Target, the lactose/cellobiose-specific IIA subunit of a Lactobacillaceae phosphotransferase system: MEGLEEICFEIISHSGQSKGLLMEAVTDSRAEHPDYSAIETMLKDARDELKVAQKAHLKVLSDFAQSGQGDAVNPLYIHAEDQMMSAEIFLDLLSELITTNKELQEIKQQL

Starting nanobody: QVQLVESGGGLVQPGRSLRLSCAASGYTSIPPDRAWYRQAPGKQRELVASILIIGSTYYADSVKGRFTISRDNGKNTVYLQMNSLKPEDTAVYYCNVIDYGYWGQGTQVTVSS

Structure prediction before any mutation:
């Protein structure tokens, strides 16, 4: 498959950008005065970045199915899969953590 | 705290060389996938070079044969050796930890007679 290294870079890069936004959003949700509107924008942007990685990944899978080139182990592709999976987990877990932090801030304000 | 510190930029004449460094600190483990980007005034940030987990490298066509990316895992540092510099290479150069989307603050490279 031509361009596999380039597509793997796209998967890794967009997955990384998604994780970076999510980690920043978590940090911001613990700030003294969180800006939840900005945090929601970061969450949306992180989701959009992950969708780009997922689209590139689907293209690789489609090309493997058509060409039959999925027989060989490719360490770079395996790494790209791992990075995308980690971004999917970050999105799910860190979104829940941000929600918990918001509820904690509301409780603290009532004390 | 995660920090990326770029160094090695400056003003040089065409045909000369510079070596950029990007040291990463604050990580519990060293992220393997690194890149250099650059942004010239009025232009979009562009990928210059990358080095991925298995040591595979990529270079933009405009720098291929002149620039070399390398890393020293012992120092958690990535280098960009820039040879035969041209005025077109003038830009702010950013290092990037690809795996987590972290960016340095950038270092200016200016190539002028």
């Amino acid at each position: 498959m031509e361009g596999l290294e380039e597509i793997c870079f796209e998967i890794i890069s967009h997955s990384g950008q998604s994780k970076g936004l999510l980690m920043e959003a978590v940090t911001d949700s613990r700030a003294e005065h969180p800006d939840y509107s900005a945090i929601e924008t970061m969450l949306k942007d992180a989701r959009d970045e992950l969708k780009v990685a997922q689209k590139a990944h689907l293209k690789v899978l489609s090309d493997f199915a058509q060409s039959g080139q999925g027989d060989a182990v490719n360490p770079l592709y395996i790494h790209a899969e791992d990075q995308m999976m980690s971004a999917e987990i970050f999105l799910d877990l860190l979104s829940e953590l941000i929600t918990t932090n918001k509820e904690l801030q509301e409780i603290k304000q009532q004390l | 705290q995660v920090q990326l510190v770029e160094s090695g930029g400056g003003l040089v004449q065409p045909g000369r060389s510079l070596r950029l460094s990007c040291a990463a600190s604050g990580y519990t483990s060293i992220p393997p996938d690194r890149a250099w980007y650059r942004q010239a005034p009025g232009k979009q940030r562009e990928l210059v070079a990358s080095i991925l987990i298995i040591g595979s490298t990529y270079y933009a066509d405009s720098v291929k044969g002149r620039f070399t990316i390398s890393r020293d895992n012992g120092k958690n540092t990535v280098y960009l050796q820039m040879n035969s510099l041209k005025p077109e290479d003038t830009a702010v150069y950013y290092c990037n930890v690809i795996d987590y989307g972290y960016w340095g603050q950038g270092t200016q490279v200016t190539v002028s007679s």

The site was a helical surface of the target. The nanobody's CDR1 residue D33 met target I12 and H79, while framework L47 and CDR2 residues S50 and L52 gathered around target F9. CDR3 ran from there toward target K19 and M23.

Numbering is sequential along each chain, not an antibody scheme, and swaps were always in the binder. All structures and binding effects were computed, not measured.

## Mutant 1: positions 58, 98 and 100

The swaps were Y to L at position 58, I to V at 98 and Y to F at 100. Y58 had no stable contact, I98 touched target F9, I12 and S13, and Y100 lay against target K19 and M23, with a backbone hydrogen bond to G20.

The model indicated improved binding, making this the current lead. L58 reached target E5, E6 and F9, V98 kept the same partners, and F100 added target F90 but lost the backbone bond. Binder S56 also gained a hydrogen bond to target E5. Better nonpolar coverage probably helped, though no swap was isolated.

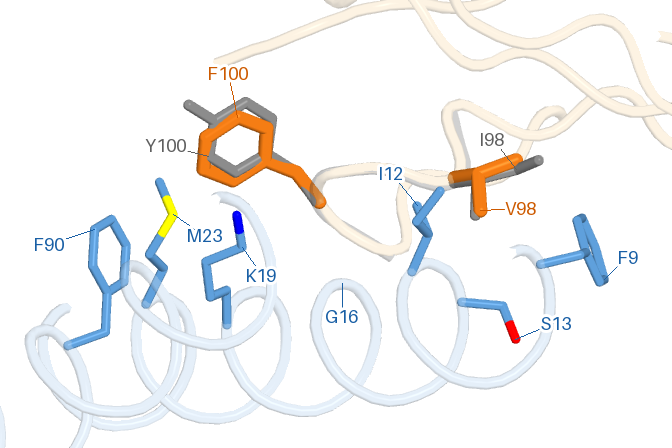
Y to F at 100 and I to V at 98 near target F9, I12, M23 and F90, with old side chains gray, new ones orange and target residues blue. Throughout, dashed lines are the polar contacts of just the one model drawn; the discussion ignores those that don't recur across predictions.

## Mutant 2: positions 33, 50 and 102

Let's talk about D to L at position 33, S to T at 50 and Y to M at 102. D33 touched target I12 and hydrogen-bonded to H79, S50 met target F9, and Y102 met target M23.

The set hurt predicted binding badly, and the model could not place the binder reliably. Leucine's side chain cannot hydrogen-bond, which was one possible cause.

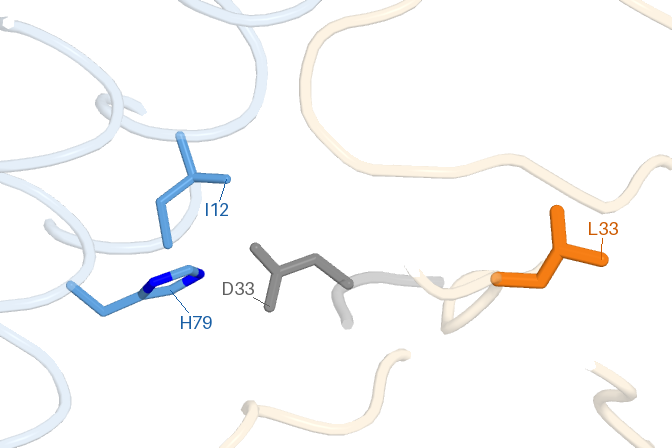
D to L at 33, overlaid on the earlier pose, with target I12 and H79.

## Mutant 3: position 53

This was I to V at position 53, a CDR2 residue resting on target H79.

With that swap, modelled affinity was roughly preserved, and the current lead stayed. Valine still reached H79, so isoleucine's extra carbon seemed dispensable.

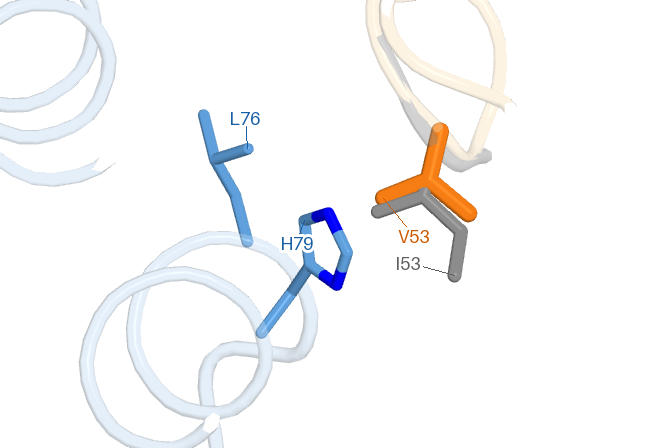
I to V at 53 beside target L76 and H79.

## Mutant 4: positions 33, 54 and 98

Here came D to E at position 33, I to L at 54 and V to G at 98. D33 bonded to target H79, I54 grazed target P75 and L76, and V98 covered target F9, I12 and S13.

The combination was a large predicted loss, with no trustworthy complex. Glycine may have left a cavity over F9 and I12, or the longer acid may have fitted H79 poorly.

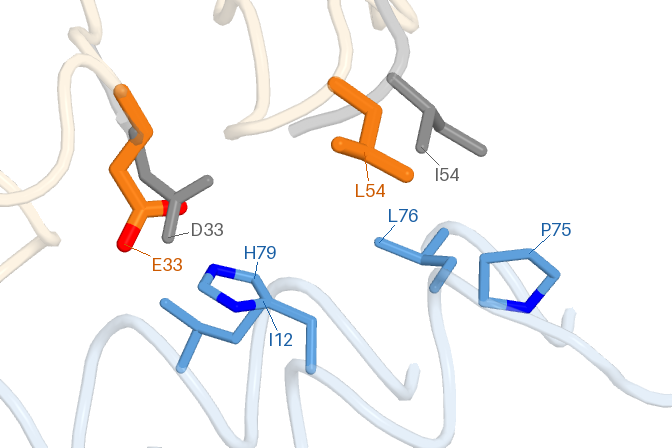
I to L at 54 and D to E at 33, overlaid on the earlier pose, with target I12, P75, L76 and H79.

## Mutant 5: positions 33 and 102

This paired D to F at position 33 with Y to M at 102. The old residues touched target I12 and H79, and target M23, respectively.

The model returned severely impaired binding. F33 kept both neighbors but lost the hydrogen bond, M102 made no lasting contact, and binder F100 lost target K19 and F90. Nonpolar bulk may have been a poor substitute for the bond to H79, though both ends of the interface suffered.

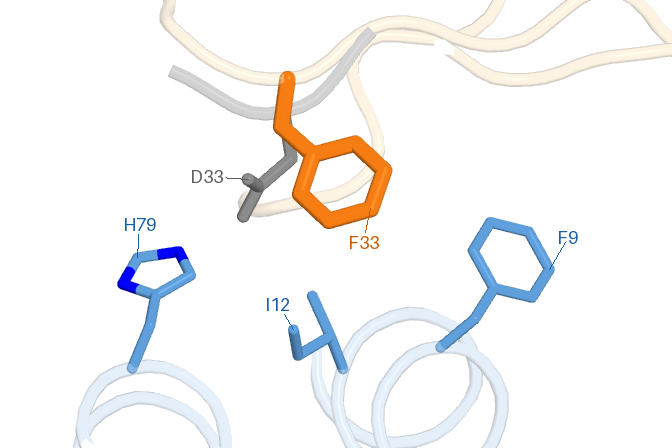
D to F at 33 with target F9, I12 and H79.

## Mutant 6: positions 56, 58 and 100

Consider S to D at position 56, L to Y at 58 and F to Y at 100. S56 bonded to target E5, L58 touched target E5, E6 and F9, and F100 met target K19, M23 and F90.

These hurt predicted binding. D56 only brushed target L76, Y58 only brushed E6, and Y100 lost F90. The two reversions gave up nonpolar contacts, and an acid near E5 was plausibly repelled.

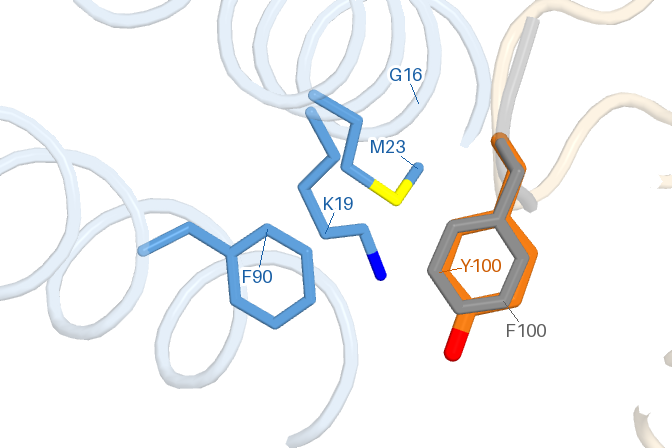
F to Y at 100 with target K19, M23 and F90.

## Mutant 7: positions 54 and 101

The swaps were I to V at position 54, which skimmed target P75 and L76, and G to R at 101, whose backbone hydrogen-bonded to target G16.

With both made, computed affinity fell steeply and the binder's placement became uncertain. Arginine may have been too long for a spot so close to the helix, though it was not tested alone.

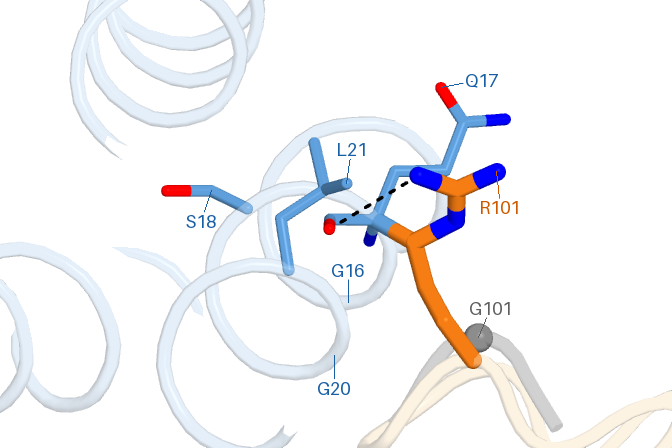
G to R at 101 with target G16, Q17 and G20.

## Mutant 8: positions 53, 99 and 102

This combined I to T at position 53, D to H at 99 and Y to V at 102. I53 touched target H79, D99 made a backbone hydrogen bond with target K19, and Y102 touched target M23.

The trio was a heavy loss for predicted binding, leaving no dependable pose. Removing an acid near K19 might have mattered, but the blame could not be divided.

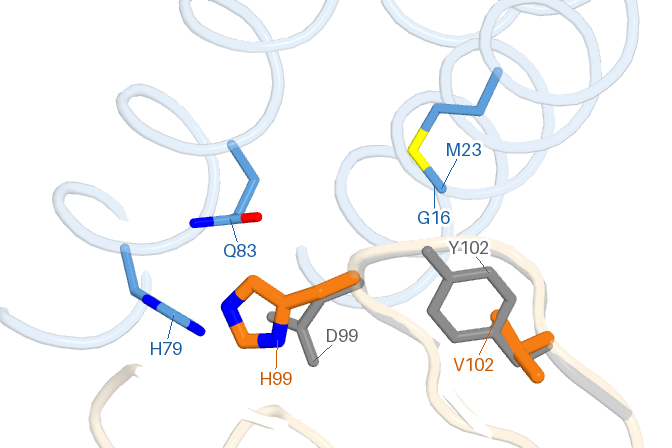
D to H at 99 and Y to V at 102 with target G16, M23, H79 and Q83.

## Mutant 9: positions 50, 101 and 102

Next were S to V at position 50, G to T at 101 and Y to F at 102. The originals met target F9, G16 and M23, respectively.

The model pointed to much weaker binding and found no convincing arrangement. Valine and threonine both branch next to the backbone, which may have crowded places that held small residues.

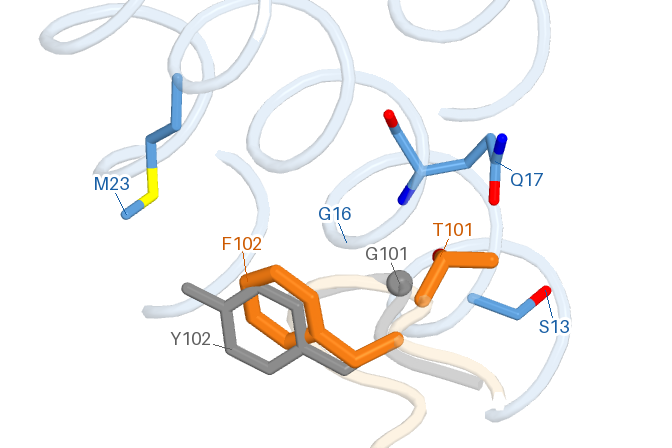
G to T at 101 and Y to F at 102, overlaid on the earlier pose, with target G16, Q17 and M23.

## Mutant 10: positions 53 and 99

Let's look at I to V at position 53, beside target H79, with D to W at 99, which bonded to target K19.

The pair hurt modelled binding greatly, and no reliable pose emerged. Since V53 alone had been tolerated, W99 was the likely cause, replacing a small acid near a lysine with a bulky ring.

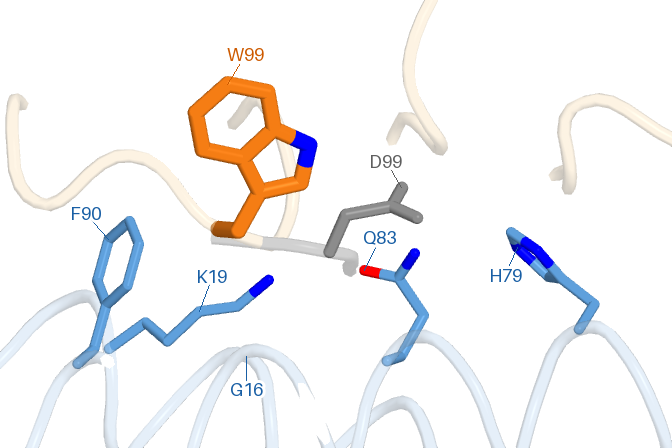
D to W at 99 with target K19, H79, Q83 and F90.

## Mutant 11: position 52

This was L to W at position 52, which sat against target F9 and L76.

With tryptophan there, predicted affinity dropped. W52 added target C8 and I12, and binder Y37 bonded to target S13, but binder S56 lost its bond to target E5 and binder F100 lost target F90. The larger ring probably shifted the binder, gaining contact locally at a cost elsewhere.

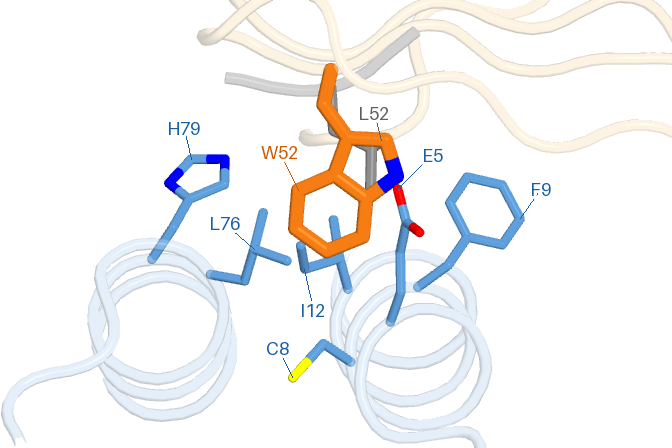
L to W at 52 with target C8, F9, I12 and L76.

## Mutant 12: position 57

The swap was T to P at position 57, which had only glancing contact with target E5.

It was about binding-neutral in the model and was not kept. P57 made no persistent contact, binder L52 lost target L76, and binder S56 lost its bond to E5. That bond apparently contributed little.

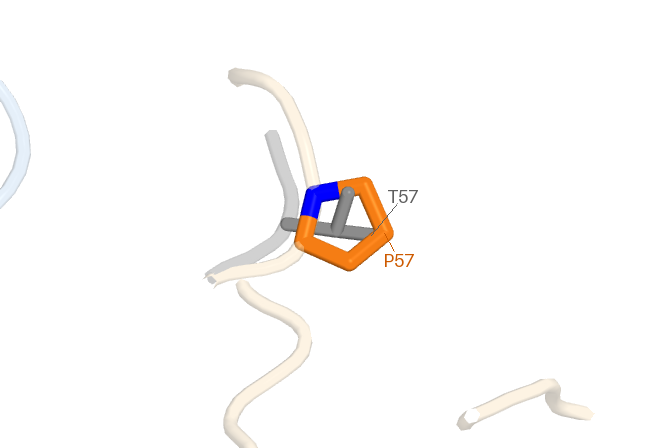
T to P at 57, with no target residue close enough to draw.

## Mutant 13: positions 33, 50 and 102

These were D to R at position 33, S to Q at 50 and Y to F at 102. D33 met target I12 and H79, S50 target F9, and Y102 target M23.

The prediction was sharply impaired binding, without a credible complex. Charge reversal beside H79 and extra length beside F9 were both plausible causes.

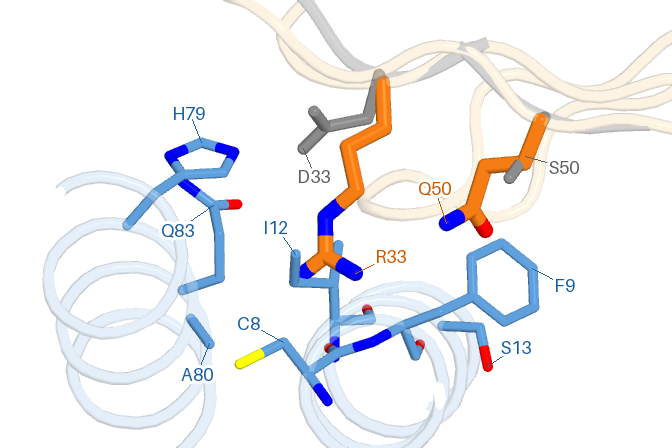
D to R at 33 and S to Q at 50, overlaid on the earlier pose, with target F9, I12 and H79.

## Mutant 14: position 56

Take S to V at position 56, where serine hydrogen-bonded to target E5.

It helped predicted binding and became the current lead. V56 nestled against target E5 and L76. Covering a leucine and the carbon stretch of a glutamate was probably worth more than a hydrogen bond for which water could compete.

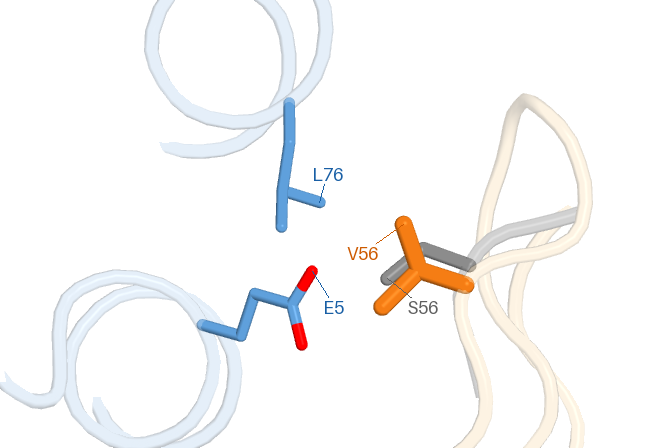
S to V at 56 with target E5 and L76.

## Mutant 15: position 58

This was L to K at position 58, where leucine touched target E5, E6 and F9.

With lysine in place, computed affinity plunged, and the swap was dropped. K58 formed a salt bridge with E6 but lost E5 and F9. Despite the nearby acids, the position seemed to need nonpolar contact more than a complementary charge.

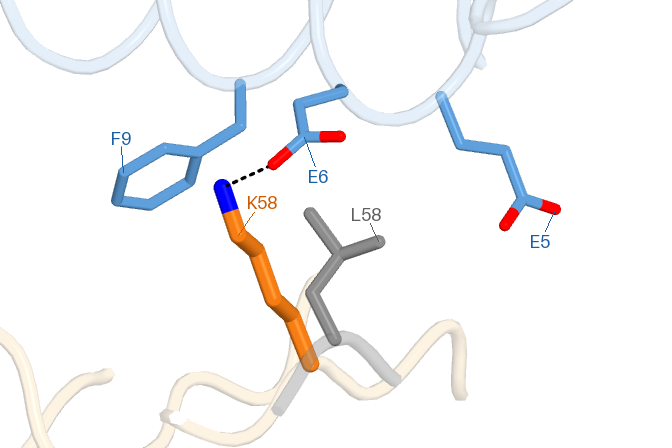
L to K at 58 with target E5, E6 and F9.

## Mutant 16: positions 101 and 102

The swaps were G to N at position 101 and Y to W at 102. G101 had its backbone bond to target G16, and Y102 leaned on target M23.

The pair was a predicted gain and became the current lead. N101 touched target Q17 in place of the backbone bond, while W102 had no consistent contact. Asparagine, shorter than arginine and unbranched beside the backbone, may have fitted where the earlier replacements did not, but it was not tested alone.

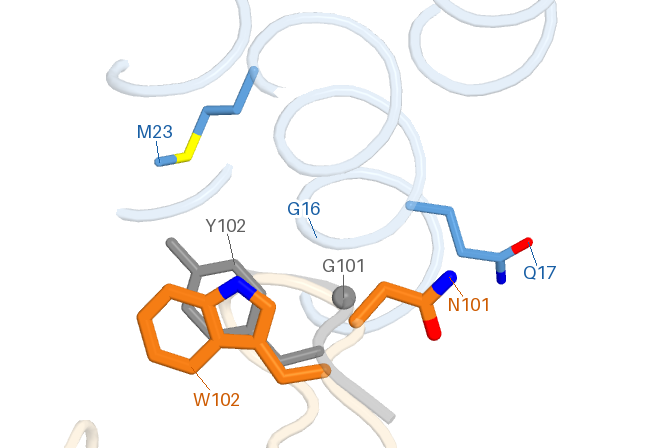
G to N at 101 and Y to W at 102 with target G16, Q17 and M23.

## Mutant 17: position 32

This was P to Y at position 32, a CDR1 residue just brushing target H79.

The model gave essentially unaltered binding, so the current lead stood. Y32 held no contact. Binder L52 and I54 gained target H79, while binder D33 lost target I12 and L52 lost target F9 and L76. Those changes may have offset each other.

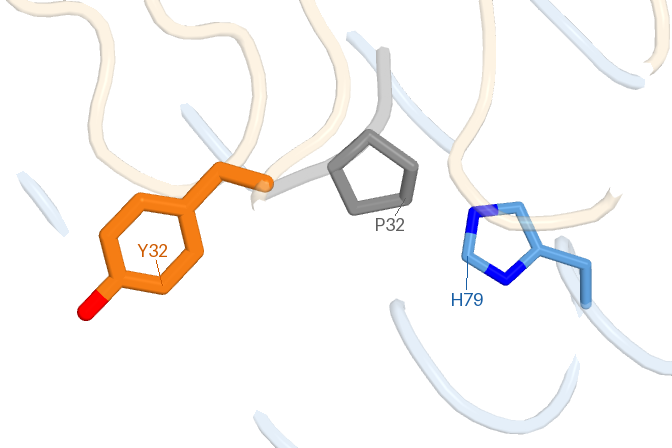
P to Y at 32 near target H79.

## Mutant 18: positions 32, 53 and 102

Let's talk about P to Y at position 32, I to V at 53 and W to Y at 102. P32 grazed target H79, I53 now touched target L76 and H79, and W102 had no regular partner.

These hardly changed predicted binding and were not kept. Neither tyrosine engaged the target, and V53 only skimmed H79. Binder L52 and I54 again gained H79, while contacts with target E5, I12 and L76 thinned. The tolerated return to Y102 suggested that N101 mattered more than W102 in mutant 16.

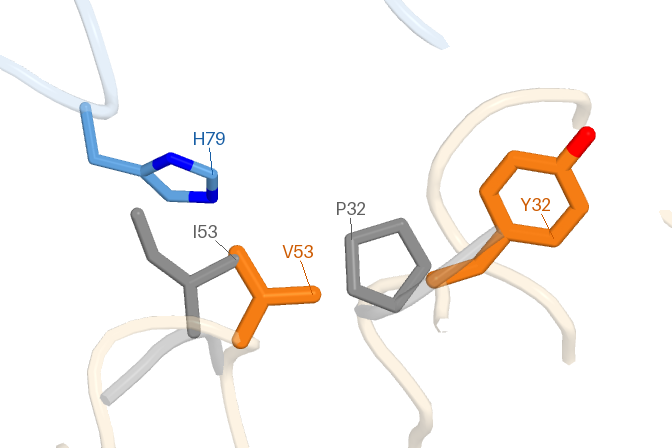
I to V at 53 and P to Y at 32 near target H79, with the old binder overlaid on the new pose.

## Mutant 19: positions 52 and 100

This joined L to I at position 52 with F to T at 100. L52 met target F9 and L76, and F100 met target K19, M23 and F90.

With both swaps, modelled affinity collapsed and the pose became unreliable. Threonine was probably too small and polar to replace the ring, though isoleucine's different branching could have contributed.

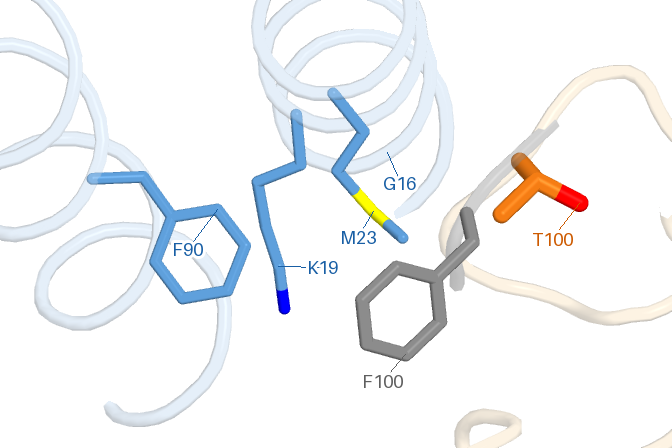
F to T at 100 with target K19, M23 and F90.

## What this target wanted

The best design overall was mutant 16: QVQLVESGGGLVQPGRSLRLSCAASGYTSIPPDRAWYRQAPGKQRELVASILIIGVTLYADSVKGRFTISRDNGKNTVYLQMNSLKPEDTAVYYCNVVDFNWWGQGTQVTVSS

It carried V56, L58, V98, F100, N101 and W102. Its modelled interface was confident, and its predicted binding was far better than the start's.

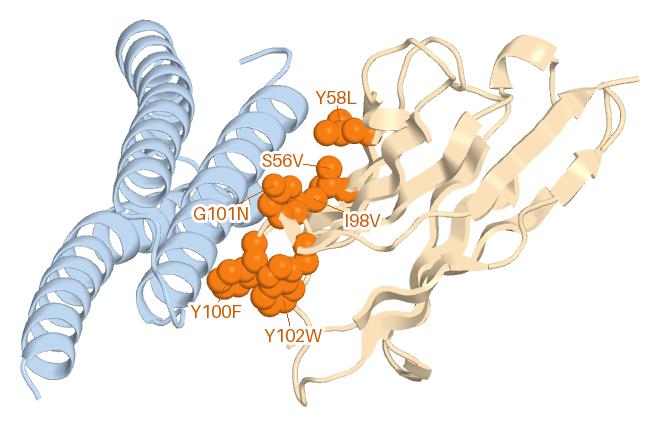
The final complex, with the target pale blue, the binder pale orange and side chains that differ from the start as orange spheres.

The predictions favored modest nonpolar side chains around target E5, F9, I12 and L76: binder L52, V56, L58 and V98, supported by L47 and a small S50. They also favored the ring of binder F100 against target K19, M23 and F90, and N101 beside target Q17.

Binder D33, bonded to target H79, and D99, bonded to target K19, looked worth keeping. Every mutant replacing either fared far worse in the model, although all carried other swaps. Positions 32, 53 and 57 tolerated some change, and 102 accepted tyrosine or tryptophan.

The clearest things to avoid were lysine at 58 and tryptophan at 52, and very likely tryptophan at 99. Combined swaps also cast doubt on an acid at 56, glycine at 98, threonine at 100, and arginine or threonine at 101. Near the target's acidic E5 and E6, the predictions preferred a snug nonpolar fit to a hydrogen bond or salt bridge.